Side-chain preferences of an antibody Fv against D,D-heptose 1,7-bisphosphate phosphatase

An asparagine in a surface loop, contacted by both antibody chains, marks the site examined here on D,D-heptose 1,7-bisphosphate phosphatase from Gammaproteobacteria. Around it lie leucines, isoleucines and prolines, with several acidic residues nearby.

Target sequence: MTQTTKLIILDRDGVINLDSDDYIKSPEEWIAIQSSLKAVAILNRAGYKVGVATNQSGISRGYFDEVTLAMMHKKMEMELARVGAHIDALEYCSDHPDQPGPNRKPNPGMPNKLIEMFEANPAQTWFVGDSLSDIKCAINAGCKPVLVLTGKGQRTLEKGGLPQNLPIYDNLKSFVDENIAID

Starting Fv: VH: QVQLVQSGAEVKKPGSSVKVSCKASGGSFSRSVFSWVRQAPGQGLEYLGWILVKYRVAKYNEKFKGRVTITADKSTSTAYMELSSLRSEDTAVYYCARTLSKGIQVGGSGEYWGQGTMVTVSS VL: DVVMTQSPLSLPVTLGQPASISCRSSQSLVEWNGENSLYWFQQRPGQSPRRLIYKVSNRDSGVPDRFSGSGSGTDFTLKISRVEAEDVGVYYCMQSVEFPPTFGQGTKLEIK

In silico complex, binder last:
């Protein structure tokens, strides 16, 4: 029996944790959005695979290294575990924005890899982000884009360039509460 | 039972401003997208912009180069459109339109319309 | 801006006969979700516009079933199977795939 896996793809900064215009450069600077941790727990219980796709140009800019990034992601894992939640897979791209490769959002390399890994149907896969690059990345991967107004989301909405009929939610938790059924 | 009632006709001099109101009843005001559309005498329809009421985010047709401001007042369930630096070619009937959807979405498609407000710009 | 071109611009019709209005866009109206963002409005004499059809073929509440919409991509059609006296007015198509939404020039339907 082949069943399409339920996959949701999340941006990290501004969706799971507080955003910073000055980069998030250490575990101390990584601060969870508490409602988002609870939202991931709901997604887990609803049978979703939860993937993360995050641009991390702070590495190519020399602000921190991959060891530090792993420490941030360990903190994220631990804080998710406190609410009974987990991430199933995480993809990051360290490309500098001046030399973007196929994995730097809005290019769809990261969501494509997550979709392939879980054998998901992209047309049924939500991609939740706070920026135009997330929305374009979702569309480029054939996913269903969602804008949240945490992080850069309000600024993104005000700046424009968004597709018509794009769903908008206050935060990840409000999206999950309205759209995700628990068995 | 959604109803949109607009303010009355206005006669304005060139260079002045006009602010048209659109009082809404029925449905959730905060979950609405309000759009403004105008129609010059004997002409077709021209889109001015929209507002997402809940987030107080508006988007404007660049043709108007910052002369249009769209706002909403949740306490009175009223949307507003202000057009500044009026010209004779701004003479038109101005319509508000409302779109109600399950989730809040970018843009509107004119599900419900007000009665229109005639704005005449003459010296 | 997306240009919307209607034909005919004037449409005299005998009562009880069918009517057909064409709308063509300068670019595809297919959105990210595969739907076409094409809408039809009716403006009766002296009245505000009224939305008849959303997303190509869906009738709004209270719209008679003699109205139907079809098409995809860049070519769309509104049909009235049997024209009634109350159908007199101007019909507009509108796209909302790109901001700003834009309207066709209008088709004035009159009874012969």
């Amino acid at each position: 029996m082949t069943q399409t896996t339920k996959l949701i793809i999340l941006d990290r900064d501004g969706v799971i944790n507080l955003d910073s215009d000055d980069y998030i450069k250490s575990p101390e600077e990584w601060i969870a959005i508490q409602s988002s941790l609870k939202a991931v727990a709901i997604l887990n219980r609803a049978g979703y695979k939860v993937g993360v796709a995050t641009n991390q140009s702070g590495i190519s800019r020399g602000y921190f290294d991959e060891v530090t990034l792993a420490m941030m992601h360990k903190k994220m894992e631990m804080e998710l575990a406190r609410v009974g939640a987990h991430i199933d897979a995480l993809e990051y791209c360290s490309d500098h924005p001046d030399q973007p490769g196929p994995n730097r959002k809005p290019n769809p390399g990261m969501p494509n890899k997550l979709i392939e890994m879980f054998e998901a149907n992209p047309a049924q896969t939500w991609f939740v982000g706070d920026s135009l690059s997330d929305i374009k990345c979702a569309i480029n991967a054939g996913c269903k884009p969602v804008l949240v107004l945490t992080g850069k989301g309000q600024r993104t909405l005000e700046k424009g360039g968004l597709p018509q009929n794009l769903p908008i939610y206050d935060n990840l938790k409000s999206f999950v509460d309205e759209n995700i059924a628990i068995d | 039972q959604v109803q949109l009632v607009q303010s009355g006709a206005e006669v304005k001099k060139p260079g002045s401003s006009v602010k048209v109101s659109c009082k809404a009843s029925g449905g959730s005001f905060s979950r609405s997208v309000f759009s403004w559309v105008r129609q010059a005498p004997g002409q077709g329809l021209e889109y001015l912009g929209w507002i997402l009421v809940k987030y107080r985010v508006a988007k404007y047709n660049e043709k108007f180069k910052g002369r249009v401001t769209i706002t909403a007042d949740k306490s009175t369930s009223t949307a507003y459109m202000e057009l500044s630096s009026l010209r004779s070619e701004d003479t038109a009937v101005y319509y508000c339109a409302r779109t109600l959807s399950k989730g809040i979405q970018v843009g509107g498609s004119g599900e419900y319309w007000g009665q229109g407000t005639m704005v005449t710009v003459s010296s | 801006d997306v240009v919307m071109t209607q034909s005919p611009l004037s449409l005299p019709v005998t009562l009880g006969q069918p009517a057909s209005i064409s709308c063509r866009s300068s670019q595809s109206l297919v959105e990210w979700n595969g739907e076409n963002s094409l809408y039809w409005f009716q403006q009766r004499p002296g009245q505000s516009p009224r939305r008849l059809i959303y997303k190509v073929s869906n009738r709004d509440s209270g719209v008679p079933d003699r109205f139907s919409g079809s098409g995809s991509g860049t070519d769309f059609t509104l049909k009235i199977s049997r024209v009634e006296a109350e159908d007199v007015g101007v019909y507009y198509c509108m796209q909302s795939v790109e901001f700003p939404p834009t309207f066709g020039q209008g088709t004035k339907l009159e009874i012969k």

All structures and outcomes are computed rather than measured, each effect coming from a comparison of scores for predicted interfaces. Numbering is sequential along each chain. The prefixes H: and L: mark the heavy and light chains, and target residues have no prefix. Each candidate is made from and compared with the working design, the best so far.

The first candidate combines H:G107W in CDR-H3 with L:E31S in CDR-L1 and scores far below the start. H:Gly107 originally grazes Gln164, while L:Glu31 hydrogen-bonds to Asn165. The variant cannot be placed reliably on the target. Tryptophan may crowd the loop, or serine may fall short of Asn165, but the effects cannot be separated.

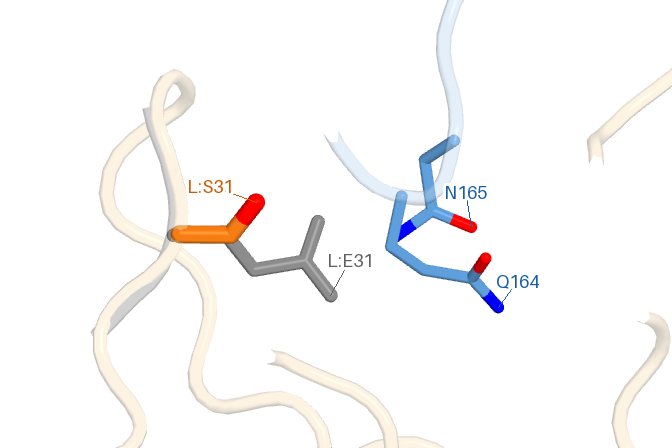
L:E31S beside Gln164 and Asn165, with the old side chain gray, the new one orange and target residues blue. Only one of the repeated predictions is pictured each time, with dashes for its possible hydrogen bonds; a bond that most other predictions lack is treated as absent in the text.

H:Y55L in CDR-H2, with L:S37G in CDR-L1, is predicted to be strongly deleterious. H:Tyr55 rests against Leu149, Leu157 and Ile168 and hydrogen-bonds to Asp170, whereas L:Ser37 only brushes Asn165. No dependable complex emerges, and losing the well-connected tyrosine seems the likelier cause.

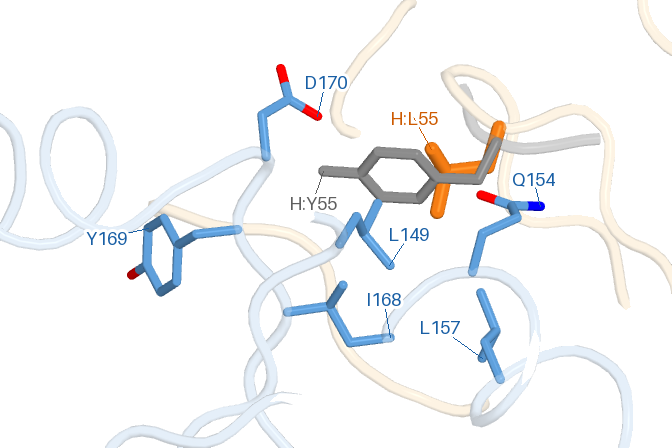
H:Y55L among Leu149, Leu157, Ile168 and Asp170.

With H:L52I alone, in CDR-H2, computed binding goes up sharply. Leucine lies against Leu157, while isoleucine only skims Leu157 and Ile168, and elsewhere L:Trp32 gains contact with Lys144. The local contacts do not explain the gain, although the beta-branched side chain may seat the Fv differently. The mutation is carried forward.

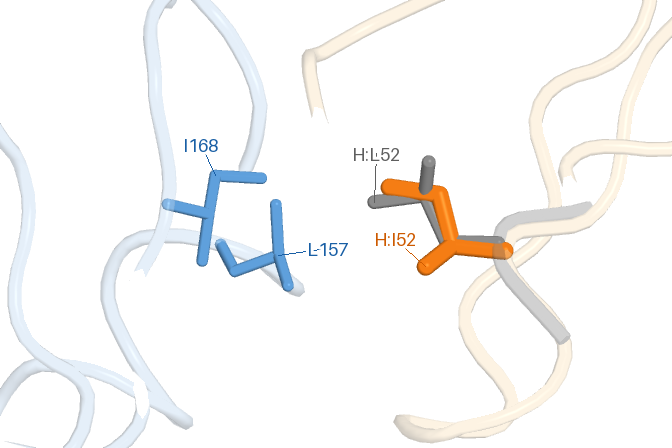
H:L52I beside Leu157 and Ile168.

Pairing H:Y55H with H:Q105H in CDR-H3 gives a much poorer predicted binder. H:His55 retains Leu149 and Leu157 but loses Ile168, the hydrogen bond to Asp170 and a backbone hydrogen bond to Gln154 present in the working design. H:His105 extends its position's contacts from Asn165 to Leu166 and Pro167, apparently without compensating.

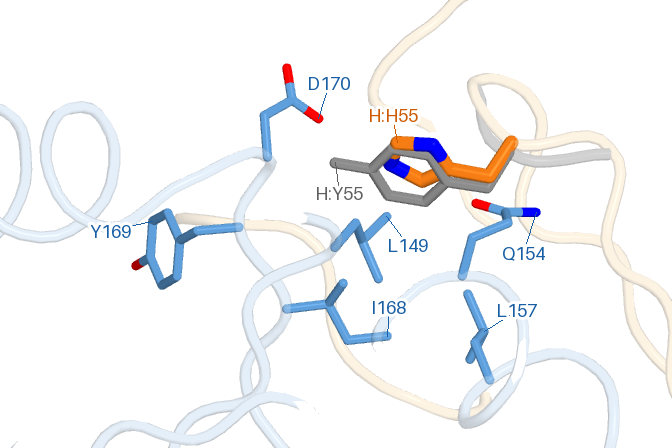
H:Y55H with Leu149, Gln154, Leu157, Ile168 and Asp170.

The candidate bearing H:Q105E and, in CDR-L3, L:S96N is inferior by the score. Glutamate lies against Asn165 as glutamine does, and L:Asn96 exchanges a backbone hydrogen bond to Asn165 for a hydrogen bond to Gln164. Elsewhere H:Val106 loses Leu162 and Gln164, and H:Tyr55 its bond to Gln154, suggesting a looser heavy-chain fit.

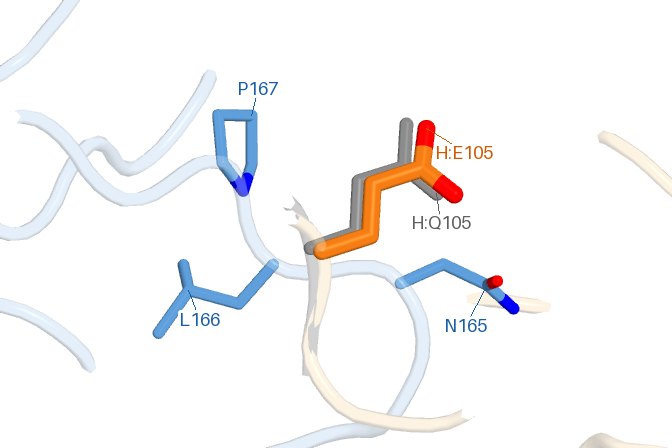
H:Q105E near Asn165, Leu166 and Pro167.

Computed binding goes down with the single mutation H:Y55F. Phenylalanine preserves the nonpolar contacts and the backbone bond to Gln154 but has no hydroxyl to offer Asp170. That hydrogen bond therefore appears to contribute beyond what the ring supplies.

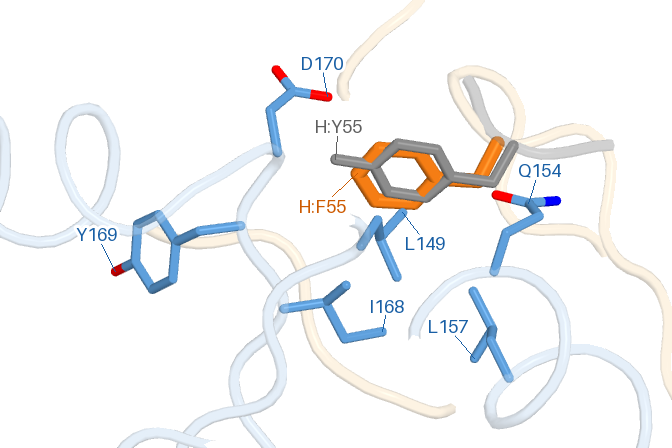
H:Y55F with Leu149, Gln154, Leu157, Ile168 and Asp170.

H:Q105K together with L:S96N scores above the working design, and both mutations are kept. Lysine contacts Leu166 as well as Asn165, while L:Asn96 again bonds to Gln164. This candidate differs from the earlier glutamate version only at heavy position 105, so lysine is preferred there, perhaps for its long aliphatic stem or its positive charge at an acidic site. The contribution of L:Asn96 remains unresolved.

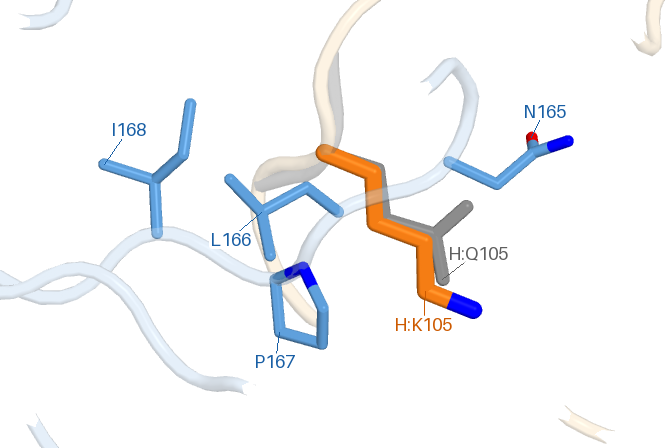
H:Q105K alongside Asn165, Leu166, Pro167 and Ile168.

H:K54H in CDR-H2 plus H:V106Q in CDR-H3 is far inferior by the score. Histidine gives up the lysine's salt bridge to Asp170. H:Val106 nestles among Leu162, Gln164, Leu166 and Ile168, pairing its backbone with those of Asn165 and Leu166. Glutamine instead lies against Leu157 and Gln164 and bonds to the backbones of Pro163 and Gln164. A polar amide plausibly suits the valine's nonpolar niche badly, though either mutation could account for the drop.

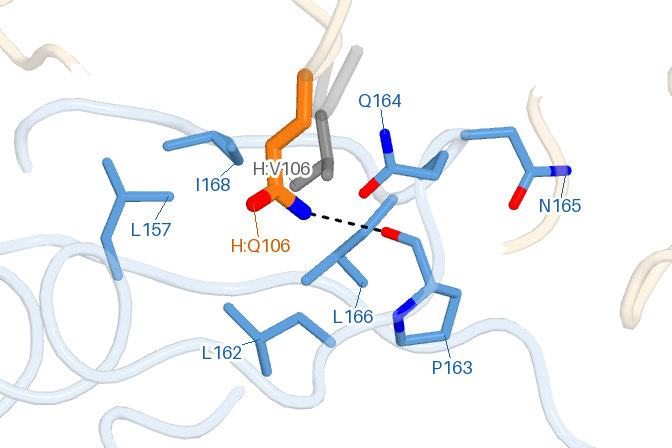
H:V106Q amid Leu157, Leu162, Pro163, Gln164, Leu166 and Ile168.

The reversion H:I52L is predicted to be deleterious. Leucine restores closer contact with Leu157 in place of isoleucine's light touch, so contacts again fail to explain the ranking. The preference for isoleucine now holds in two backgrounds.

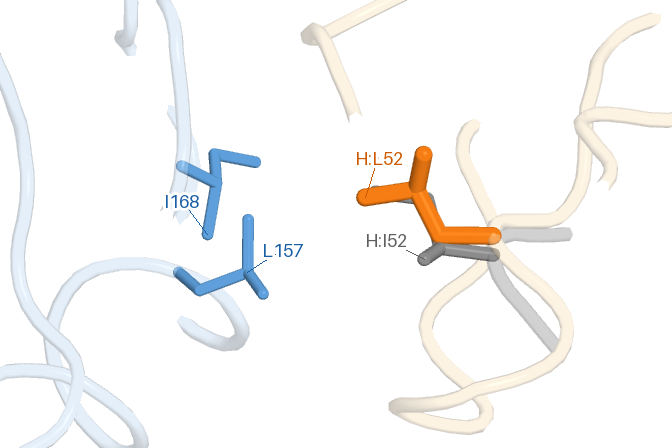
H:I52L beside Leu157 and Ile168.

With H:K54Y and H:V106D, computed binding goes down steeply, and the model finds no trustworthy arrangement of the partners. Tyrosine cannot replace the salt bridge to Asp170, and aspartate would bring a charge among Leu162, Leu166 and Ile168, where shedding its water is probably costly.

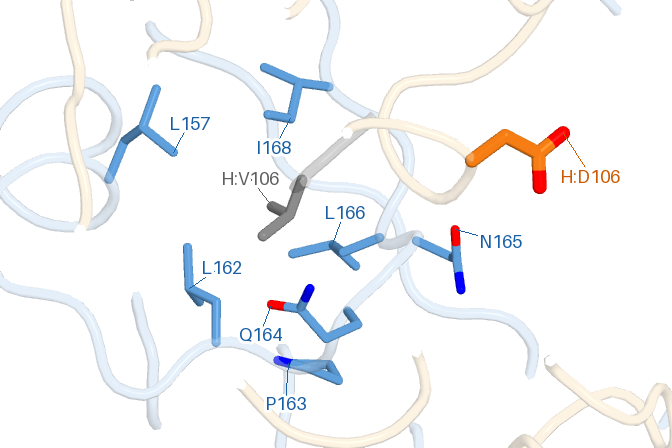
H:V106D, laid onto the earlier design's pose, near Leu162, Gln164, Leu166 and Ile168.

H:I52V combined with H:G103N in CDR-H3 scores far below the working design. The shorter valine makes no lasting target contact. Asparagine, replacing a glycine that grazes Glu178, lies against Tyr169 and hydrogen-bonds to it. Added contacts thus guarantee nothing, and which mutation is responsible is unclear.

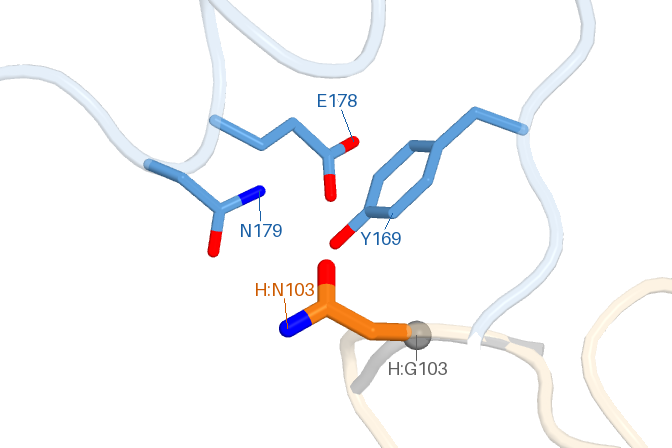
H:G103N near Tyr169, Glu178 and Asn179.

The CDR-L1 pair L:S37R and L:Y39W yields a poorer predicted binder. Both original residues lightly touch Asn165. Arginine now lies against it and forms a hydrogen bond, while tryptophan has no persistent contact. Meanwhile L:Glu31 loses Asn165 and L:Trp32 loses Pro167, so arginine may simply displace an existing partner.

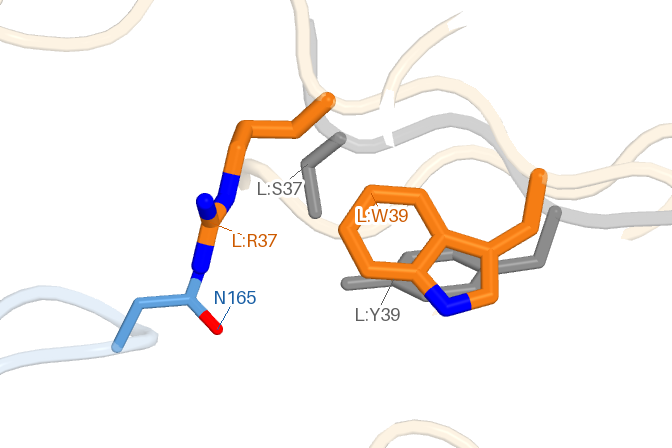
L:S37R and L:Y39W around Asn165.

H:G103V with L:W32F in CDR-L1 is predicted to be beneficial, and both enter the working design. Valine reaches Pro167 and Tyr169, which glycine does not. Phenylalanine keeps the tryptophan's contacts with Ile139, Pro145 and Pro163, trades Lys144 and Pro167 for Asn165 and Leu166, and forgoes a hydrogen bond to the Gln164 backbone. In addition, L:Ser37 bonds to Asn165, and L:Asn96 and L:Phe99 settle against Gln164. The loop seems more snugly enclosed, but neither mutation can be credited alone.

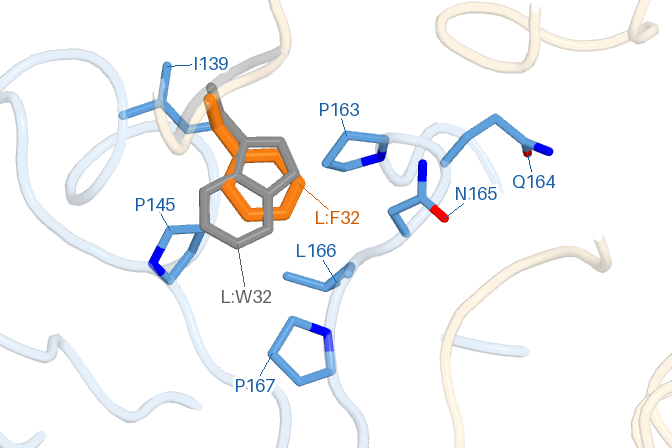
L:W32F with Ile139, Pro145, Pro163, Asn165, Leu166 and Pro167.

H:V57W in CDR-H2 and H:I104N in CDR-H3 make a much poorer predicted binder. Tryptophan retains the valine's contacts with Leu157 and Glu158, and asparagine keeps the backbone pairing with Ile168. Although H:Arg31 gains a salt bridge to Glu178, H:Ile52 loses Leu157, H:Tyr55 its bond to Gln154, and H:Val106 its contact with Leu162. The bulky indole may push neighbouring residues away from the target.

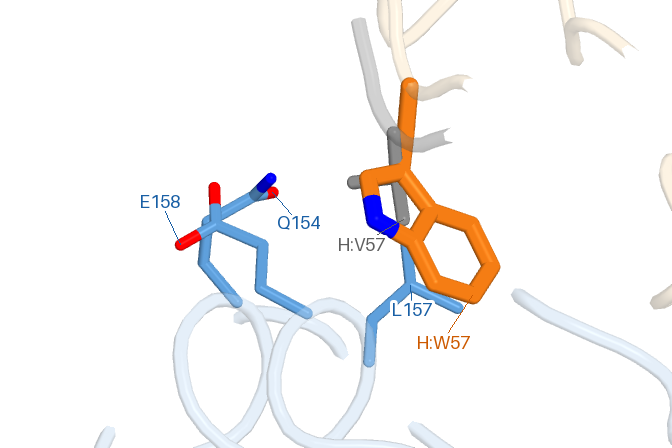
H:V57W beside Gln154, Leu157 and Glu158.

L:S37Q with L:P101L in CDR-L3 is predicted to be neutral and is not retained. Glutamine loses the serine's hydrogen bond to Asn165, while L:Asn96 gains one. Leucine engages Gln164 more closely than proline, while L:Asn96 and L:Phe99 cease to rest against it. These exchanges appear to cancel.

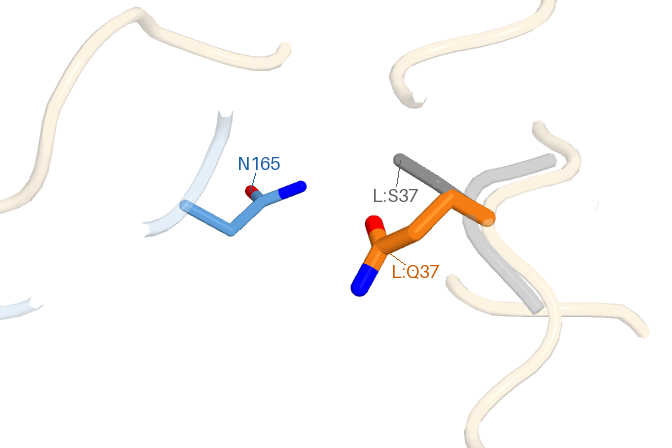
L:S37Q next to Asn165.

H:K102R in CDR-H3 scores about level with the working design, which keeps lysine. Both residues form a salt bridge with Glu178, and arginine's additional contact there brings no evident advantage.

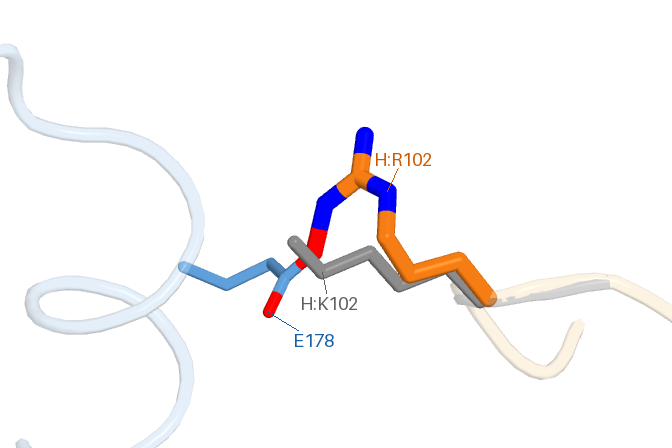
H:K102R next to Glu178.

H:I52Y accompanied by L:E98T in CDR-L3 is predicted to be strongly deleterious. In the working design, H:Ile52 now sits against Leu157, and L:Glu98 is marginally in contact with Gln164. The variant has no reliably modelled complex. An oversized ring beside Leu157 is a plausible cause, though the pair does not isolate it.

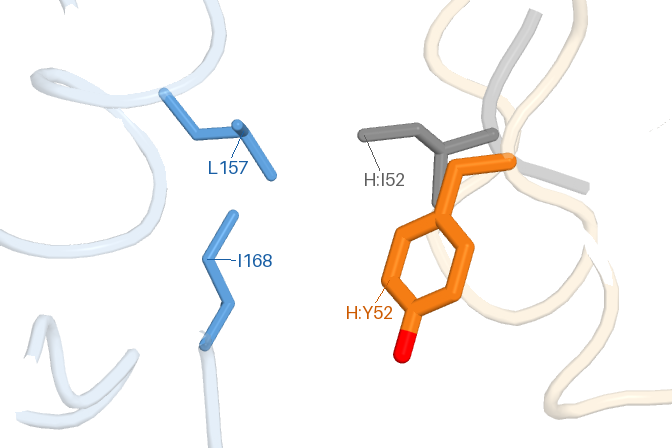
H:I52Y beside Leu157 and Ile168.

The best design overall carries H:L52I, H:G103V, H:Q105K, L:W32F and L:S96N. It scores far above the start, and its interface is predicted with confidence.

Final Fv: VH: QVQLVQSGAEVKKPGSSVKVSCKASGGSFSRSVFSWVRQAPGQGLEYLGWIIVKYRVAKYNEKFKGRVTITADKSTSTAYMELSSLRSEDTAVYYCARTLSKVIKVGGSGEYWGQGTMVTVSS VL: DVVMTQSPLSLPVTLGQPASISCRSSQSLVEFNGENSLYWFQQRPGQSPRRLIYKVSNRDSGVPDRFSGSGSGTDFTLKISRVEAEDVGVYYCMQNVEFPPTFGQGTKLEIK

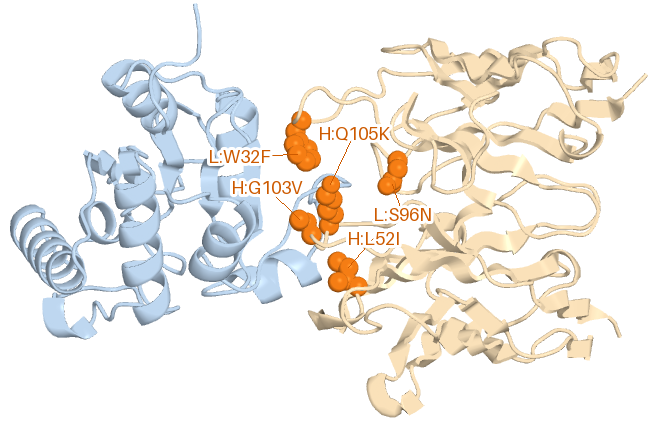
The final complex, with the target pale blue, the binder pale orange and side chains that differ from the start as orange spheres.

The predictions favor a binder that runs CDR-H3 along the target loop, with H:Ile104 and H:Val106 pairing their backbones with Ile168, Asn165 and Leu166. The best design has small nonpolar side chains at heavy positions 103 and 106, and lysine outranks glutamate at 105. In CDR-H2, single mutations give the clearest guidance: isoleucine over leucine at 52, and tyrosine over phenylalanine at 55, where the ring covers Leu149, Leu157 and Ile168 and the hydroxyl can reach Asp170. Positive charges at heavy positions 54 and 102 meet Asp170 and Glu178, with lysine or arginine serving at 102. The light chain supplies an aromatic ring at 32 for Ile139, Pro145 and Pro163, and polar partners at 31, 37 and 96 for Asn165 and Gln164.

On the less certain evidence of paired mutations, the predictions favor avoiding polar or charged replacements for H:Val106, large rings at heavy positions 52, 57 and 107, loss of the charge on H:Lys54, leucine or histidine in place of H:Tyr55, and bulky additions that compete for Asn165.